User: The target is a TlpA family protein disulfide reductase.

Target sequence: MTNKRHAAHHDIYNRHTMKLLRSAVLAALTFASAQPFFADPLPVGKVAPALSVASESGQTINLSQYKGKVILLNFWATWCAPCRVEMPWFEEFSQKYKDKGFVVLGVSMDEGGWKVAGPVARKLKVTYPMGVNKGKSAAAYGITDALPVTYLIDRTGKIRAVKQGFGNKEDFEKTIQSLL

Starting binder: DDEFWDRYIRFVILVYRGELDREDFVRFFQDNRREFRDDPRAFEYFLRFVRRFLGDRELERELRRQFDRDRARRR

Model: Every structure and effect on binding described here is computed, not measured.

User: What do W5M and R48N do to the starting binder?

Model: Binder Trp5 rests against target Trp79, Ala81 and Arg84, while binder Arg48 forms a salt bridge with target Asp145. Predicted affinity falls sharply, and no reliable pose emerges. Losing the broad ring, the charge pair or both may be responsible. The starting design remains the parent, the best so far, on which each trial builds.

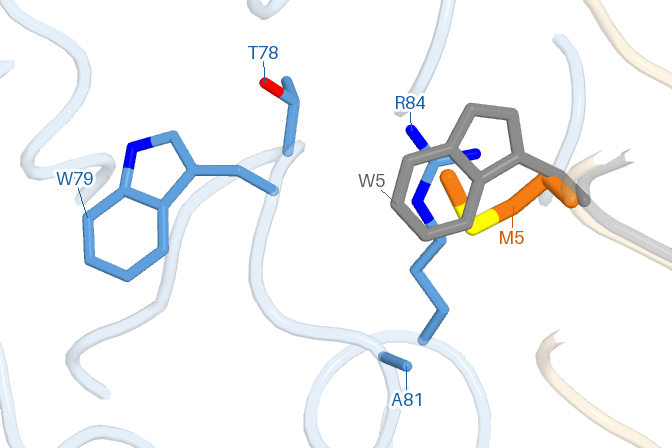
W5M overlaid on the parent's pose near target Trp79, Ala81 and Arg84, with the old side chain gray, the new one orange and target residues blue. These views use one predicted model apiece and draw its polar contacts as dashes; the text counts only contacts that most of the models share.

User: What about D2L, I9L, R41E and R48K?

Model: Binder Asp2 touches target Lys123, Ile9 meets target Arg84 and Val85, and the arginines contact target Trp79 and Asp145. The modelled interaction gets much weaker, leaving the binder's placement uncertain. Reversing the charge at position 41 could contribute, but no mutation is isolated.

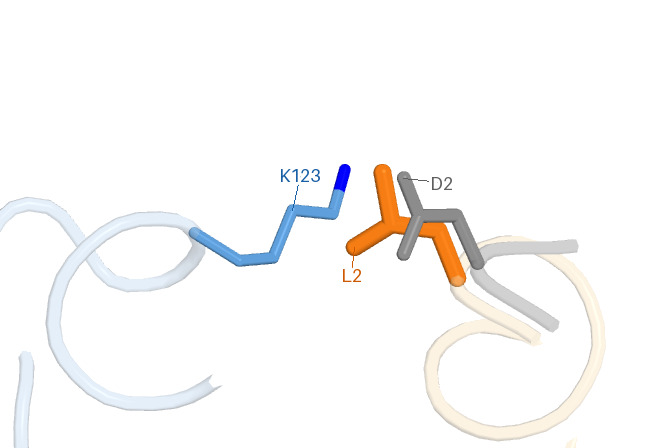
D2L overlaid on the parent's pose beside target Lys123.

User: And I13L, R22I, R34E and F49I?

Model: Binder Ile13 touches target Val85 and Phe49 touches target Pro82; the two arginines, in helix 2, have no lasting target contact. This set is expected to hurt badly. Without a dependable pose, the cause stays unclear.

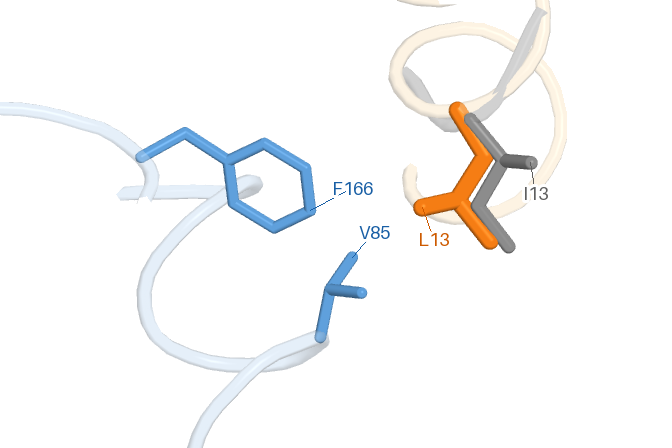
I13L overlaid on the parent's pose near target Val85 and Phe166.

User: How does W5L fare with Y16V?

Model: Both are in binder helix 1, where Trp5 covers the patch around target Ala81 and Tyr16 meets target Phe166. The variant is far inferior by the score and cannot be placed confidently. Smaller aliphatic side chains may fail to cover what the rings do.

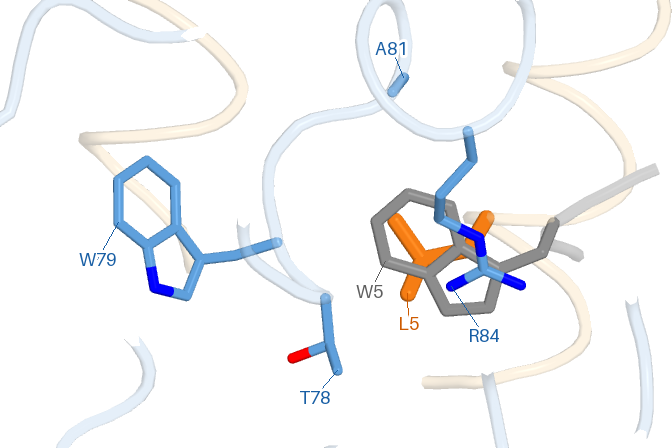
W5L near target Trp79, Ala81 and Arg84.

User: What happens with D2P and R48L?

Model: These replace the binder's partners for target Lys123 and Asp145. Predicted affinity falls. In a shifted pose, binder Pro2 makes a backbone hydrogen bond to target Lys123, but Leu48 finds no steady partner. The lost salt bridge is a plausible cost.

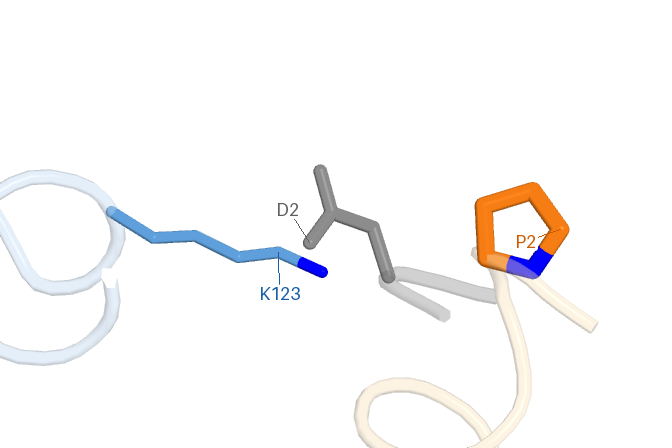
D2P beside target Lys123.

User: What about D6L, Y8A, Y45Q and R48M?

Model: Binder Asp6 grazes target Lys123, Tyr8 touches target Ala81, and Arg48 pairs with target Asp145. Binder Tyr45 nestles among target Trp79, Cys80, Pro82 and Leu147, hydrogen-bonding to that leucine's backbone. The modelled interaction weakens greatly, with no trustworthy pose. Glutamine can hydrogen-bond but lacks tyrosine's flat ring, which may explain part of the loss.

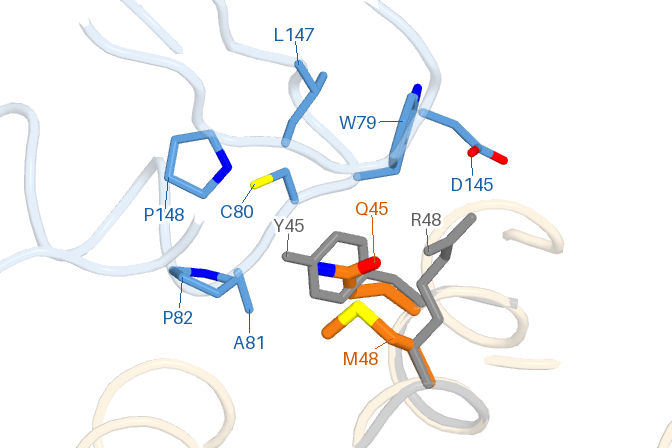
Y45Q and R48M overlaid on the parent's pose near target Trp79, Pro82, Asp145 and Leu147.

User: And a trial of L14R, R48F, F67H and R74A?

Model: Of these binder residues, only Arg48 steadily contacts the target, at Asp145. The combination is expected to hurt. Phe48 reaches target Phe38 as the binder moves, while binder Val12 loses target Val85 and Tyr45 stops packing against target Leu147. The new contact may not repay those losses.

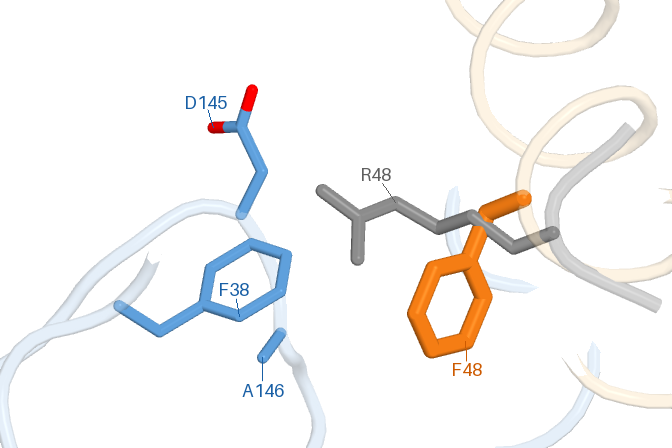
R48F near target Phe38, Asp145 and Ala146.

User: What do W5F and Y8V do?

Model: Both binder rings touch target Ala81, and Trp5 also reaches target Trp79 and Arg84. Predicted affinity drops steeply, and the binding position becomes uncertain. Side-chain size may matter here, since keeping position 5 aromatic is not enough in this pair.

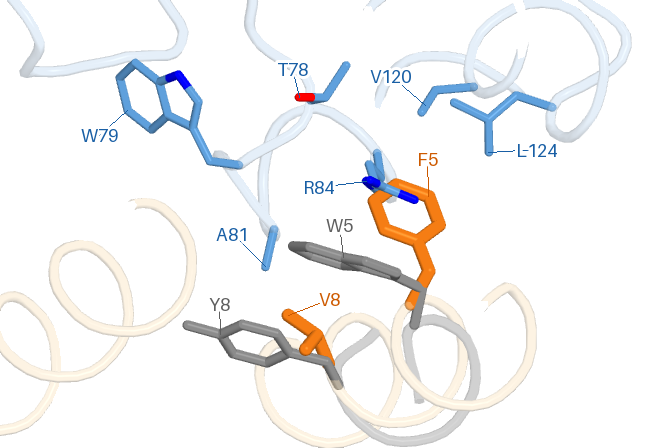
W5F and Y8V overlaid on the parent's pose near target Trp79, Ala81 and Arg84.

User: How about R48F with F49L?

Model: These neighbours in binder helix 3 contact target Asp145 and Pro82, respectively. The variant is inferior by the score. The pose shifts, putting Phe48 against target Ala146 and leaving Leu49 without a steady partner. Binder Val12 and Tyr45 again lose their packing against target Val85 and Leu147, which may contribute.

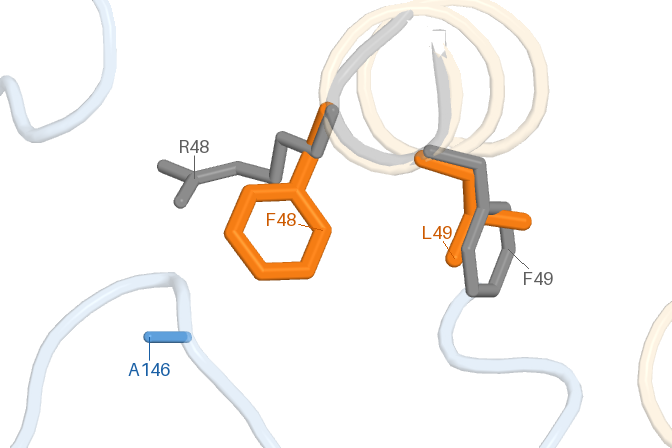
R48F and F49L near target Ala146, with the parent overlaid on the new pose.

User: And R41F with R48L?

Model: Binder Arg41 lies against target Trp79, and Arg48 pairs with target Asp145. The modelled interaction gets far weaker. Phe41 keeps the tryptophan contact, but the binder shifts, Leu48 disengages and Val12 leaves target Ala81. Removing two positive charges near an aspartate may be costly.

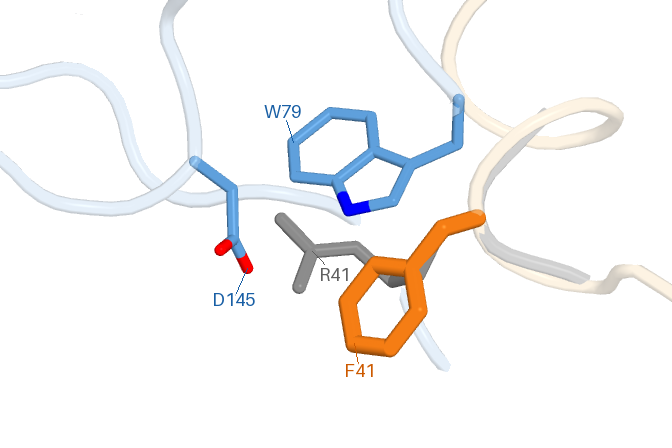
R41F near target Trp79 and Asp145, with the parent overlaid on the new pose.

User: What comes of D2Y, I9N, V12I and A42M?

Model: Binder Asp2 meets target Lys123, Ile9 and Val12 together cover target Ala81, Pro82, Arg84 and Val85, and Ala42 brushes target Trp79. Predicted affinity plunges, and no convincing pose remains. Polar asparagine may suit the valine surface poorly, or the larger residues may crowd the interface.

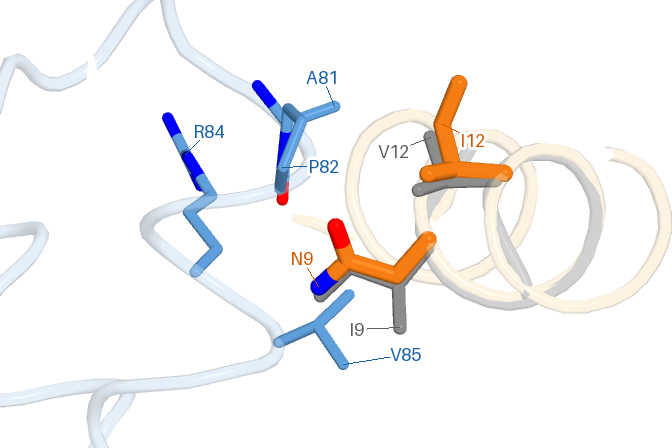
I9N and V12I overlaid on the parent's pose near target Ala81, Pro82, Arg84 and Val85.

User: What about V12M, Y16F, R41F and R48H?

Model: Binder Val12 sits against target Ala81, Pro82 and Val85; the others meet target Phe166, Trp79 and Asp145, respectively. The result is far inferior by the score, and the binder docks differently. Met12 loses steady contact, Phe16 moves to target Phe38, Ala146 and Gln164, and Phe41 to target Arg84. His48 touches target Trp79 and hydrogen-bonds to target Asp145. Methionine may be too long for valine's niche.

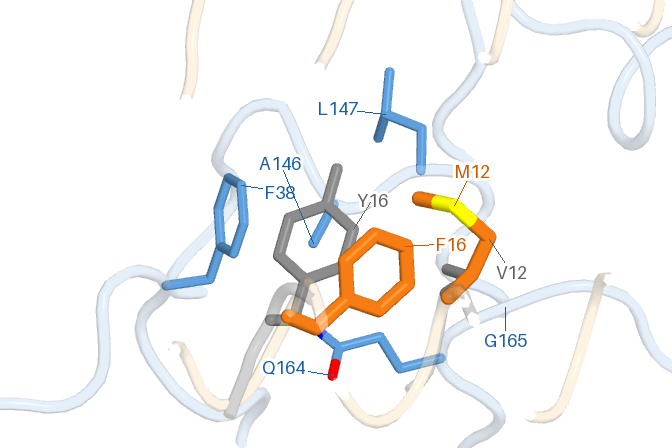
Y16F and V12M with target Phe38, Ala146 and Gln164, the parent overlaid on the new pose.

User: How do I9M and E35Q fare?

Model: Binder Ile9 touches target Arg84 and Val85, while Glu35, in helix 2, has no regular target contact. Predicted affinity rises sharply, making this the new parent. Met9 keeps the same partners in a shifted pose, and Gln35 stays unengaged. A flexible, unbranched chain may fit better at position 9, but the contacts don't explain the gain, and neither mutation is tested alone.

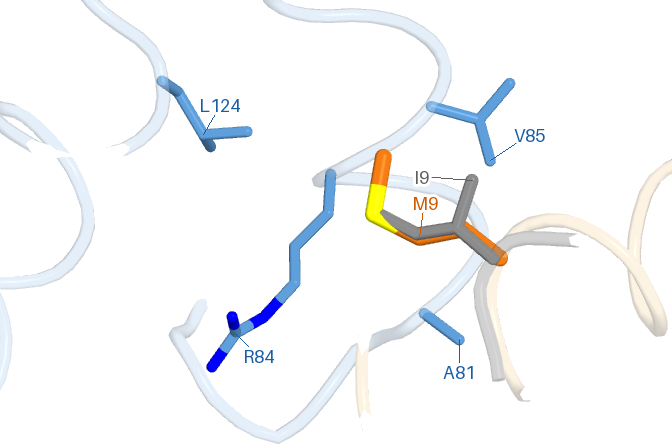
I9M near target Arg84 and Val85.

User: On that parent, what do Y8W, V26I, R48F and F49L do?

Model: Binder Tyr8 touches target Ala81, Arg48 now rests on target Ala146, and Phe49 meets target Pro82; Val26 lacks a steady target partner. The modelled interaction becomes much weaker. Trp8 and Phe48 keep those alanine contacts, Phe48 adds target Phe38, and Leu49 disengages. As the pose shifts, binder Tyr16 gains target Gly165, but Asp2 and Val12 lose target Lys123 and Val85. The bulkier Trp8 might displace helix 1.

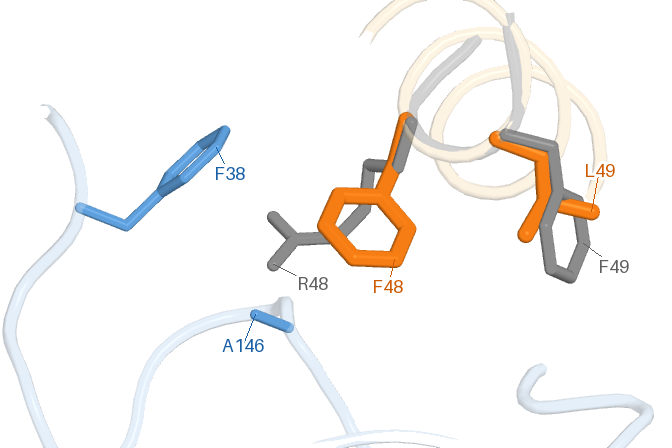
R48F and F49L near target Phe38 and Ala146, with the parent overlaid on the new pose.

User: And F46Y, R48F, F49L and R74A?

Model: Binder Arg48 and Phe49 touch target Ala146 and Pro82; Phe46 and Arg74 make no lasting target contact. This set is expected to help, and all four mutations enter the parent. Only Phe48 among them contacts the target, still at Ala146. The binder shifts, with Ile13 gaining target Phe166 and Val12 losing target Val85. Since R48F and F49L also occur together in losing variants, their effect may depend on the surrounding sequence.

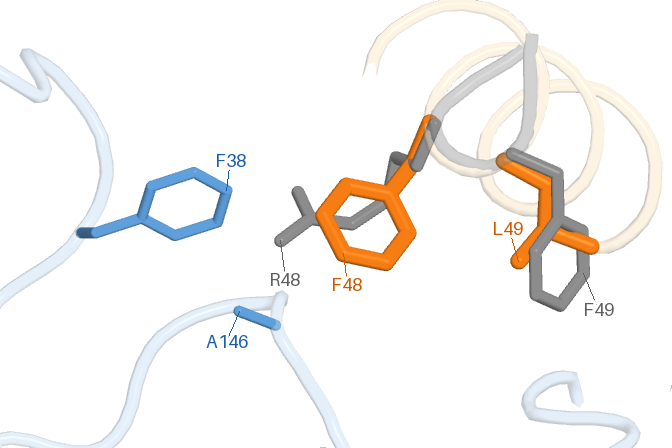
R48F and F49L beside target Phe38 and Ala146, with the previous parent overlaid on the new pose.

User: What happens with M9K and Y16W?

Model: Binder Met9 lies against target Arg84 and Val85, and Tyr16 against target Phe166. The modelled interaction gets stronger, so both mutations are carried forward. In an adjusted pose, Lys9 keeps the same partners, probably through its hydrocarbon stem, while Trp16 spans target Pro82, Gly165 and Phe166. The larger ring's coverage is a likely reason, though it is not isolated.

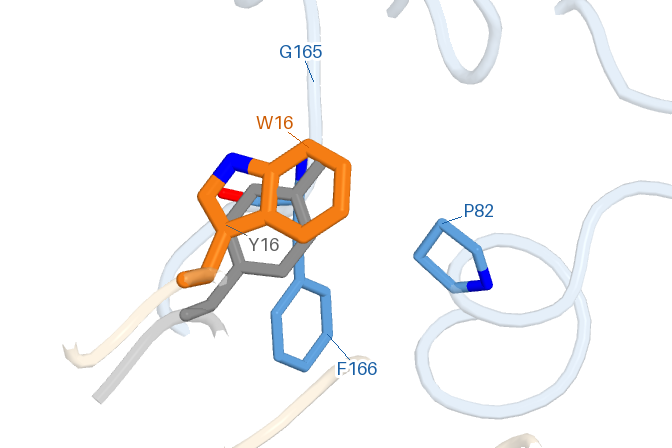
Y16W near target Pro82, Gly165 and Phe166.

User: What about W5A, K9E, A42L and Y45D?

Model: Binder Trp5 and Lys9 together cover target Trp79, Ala81, Arg84 and Val85, and Ala42 skims target Trp79. Binder Tyr45 contacts target Trp79, Cys80, Pro82 and the Leu147 backbone. Predicted affinity falls steeply, no reliable pose emerges, and the parent stays. Removing two large rings probably strips away much of the packing.

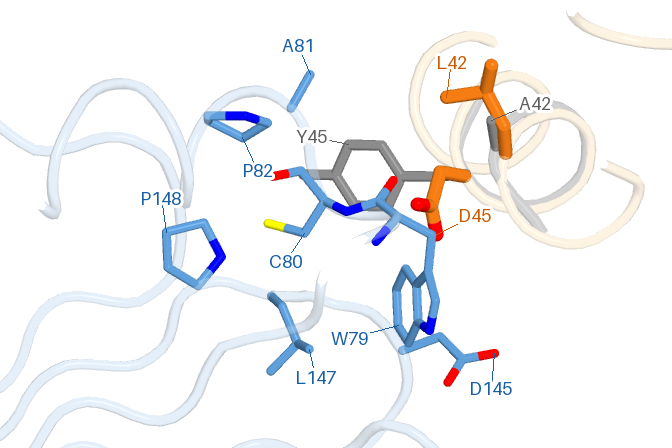
Y45D and A42L overlaid on the parent's pose near target Trp79, Cys80, Pro82 and Leu147.

User: Which design is best overall?

Model: The one carrying I9K, Y16W, E35Q, F46Y, R48F, F49L and R74A. It is far superior to the start by the score, with a confidently predicted interface.

Final binder: DDEFWDRYKRFVILVWRGELDREDFVRFFQDNRRQFRDDPRAFEYYLFLVRRFLGDRELERELRRQFDRDRARAR

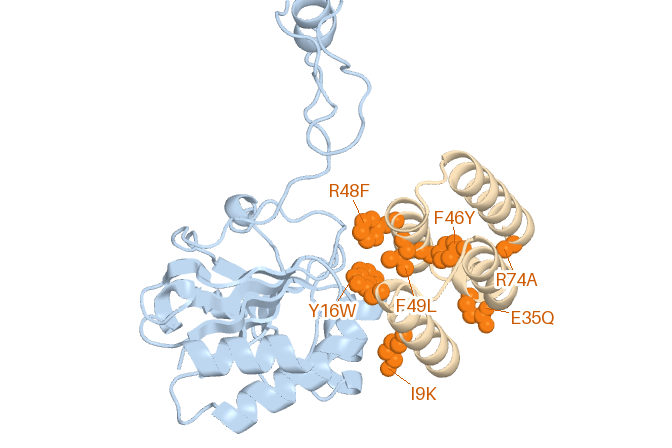
The final complex, with the target pale blue, the binder pale orange and side chains that differ from the start as orange spheres.

User: What does this target want from a binder?

Model: The predictions favor aromatic and nonpolar packing from binder helices 1 and 3. In helix 1, that means rings at Trp5 and Tyr8 around target Ala81, compact Val12 against target Pro82, nonpolar Ile13 against target Val85, and broad Trp16 reaching target Gly165 and Phe166. Position 9 appears to suit long, unbranched methionine or lysine.

In helix 3, Tyr45 combines ring packing with a hydrogen bond to the backbone of target Leu147, while phenylalanine at 48 is favored only in some backgrounds. Binder Asp2 and Arg41 supply complementary charges for target Lys123 and Asp145.

The predictions disfavor variants that shrink binder Trp5, Tyr8 or Tyr45, enlarge Val12 or replace Arg41. Because every trial combines mutations, these preferences for single positions remain inferences.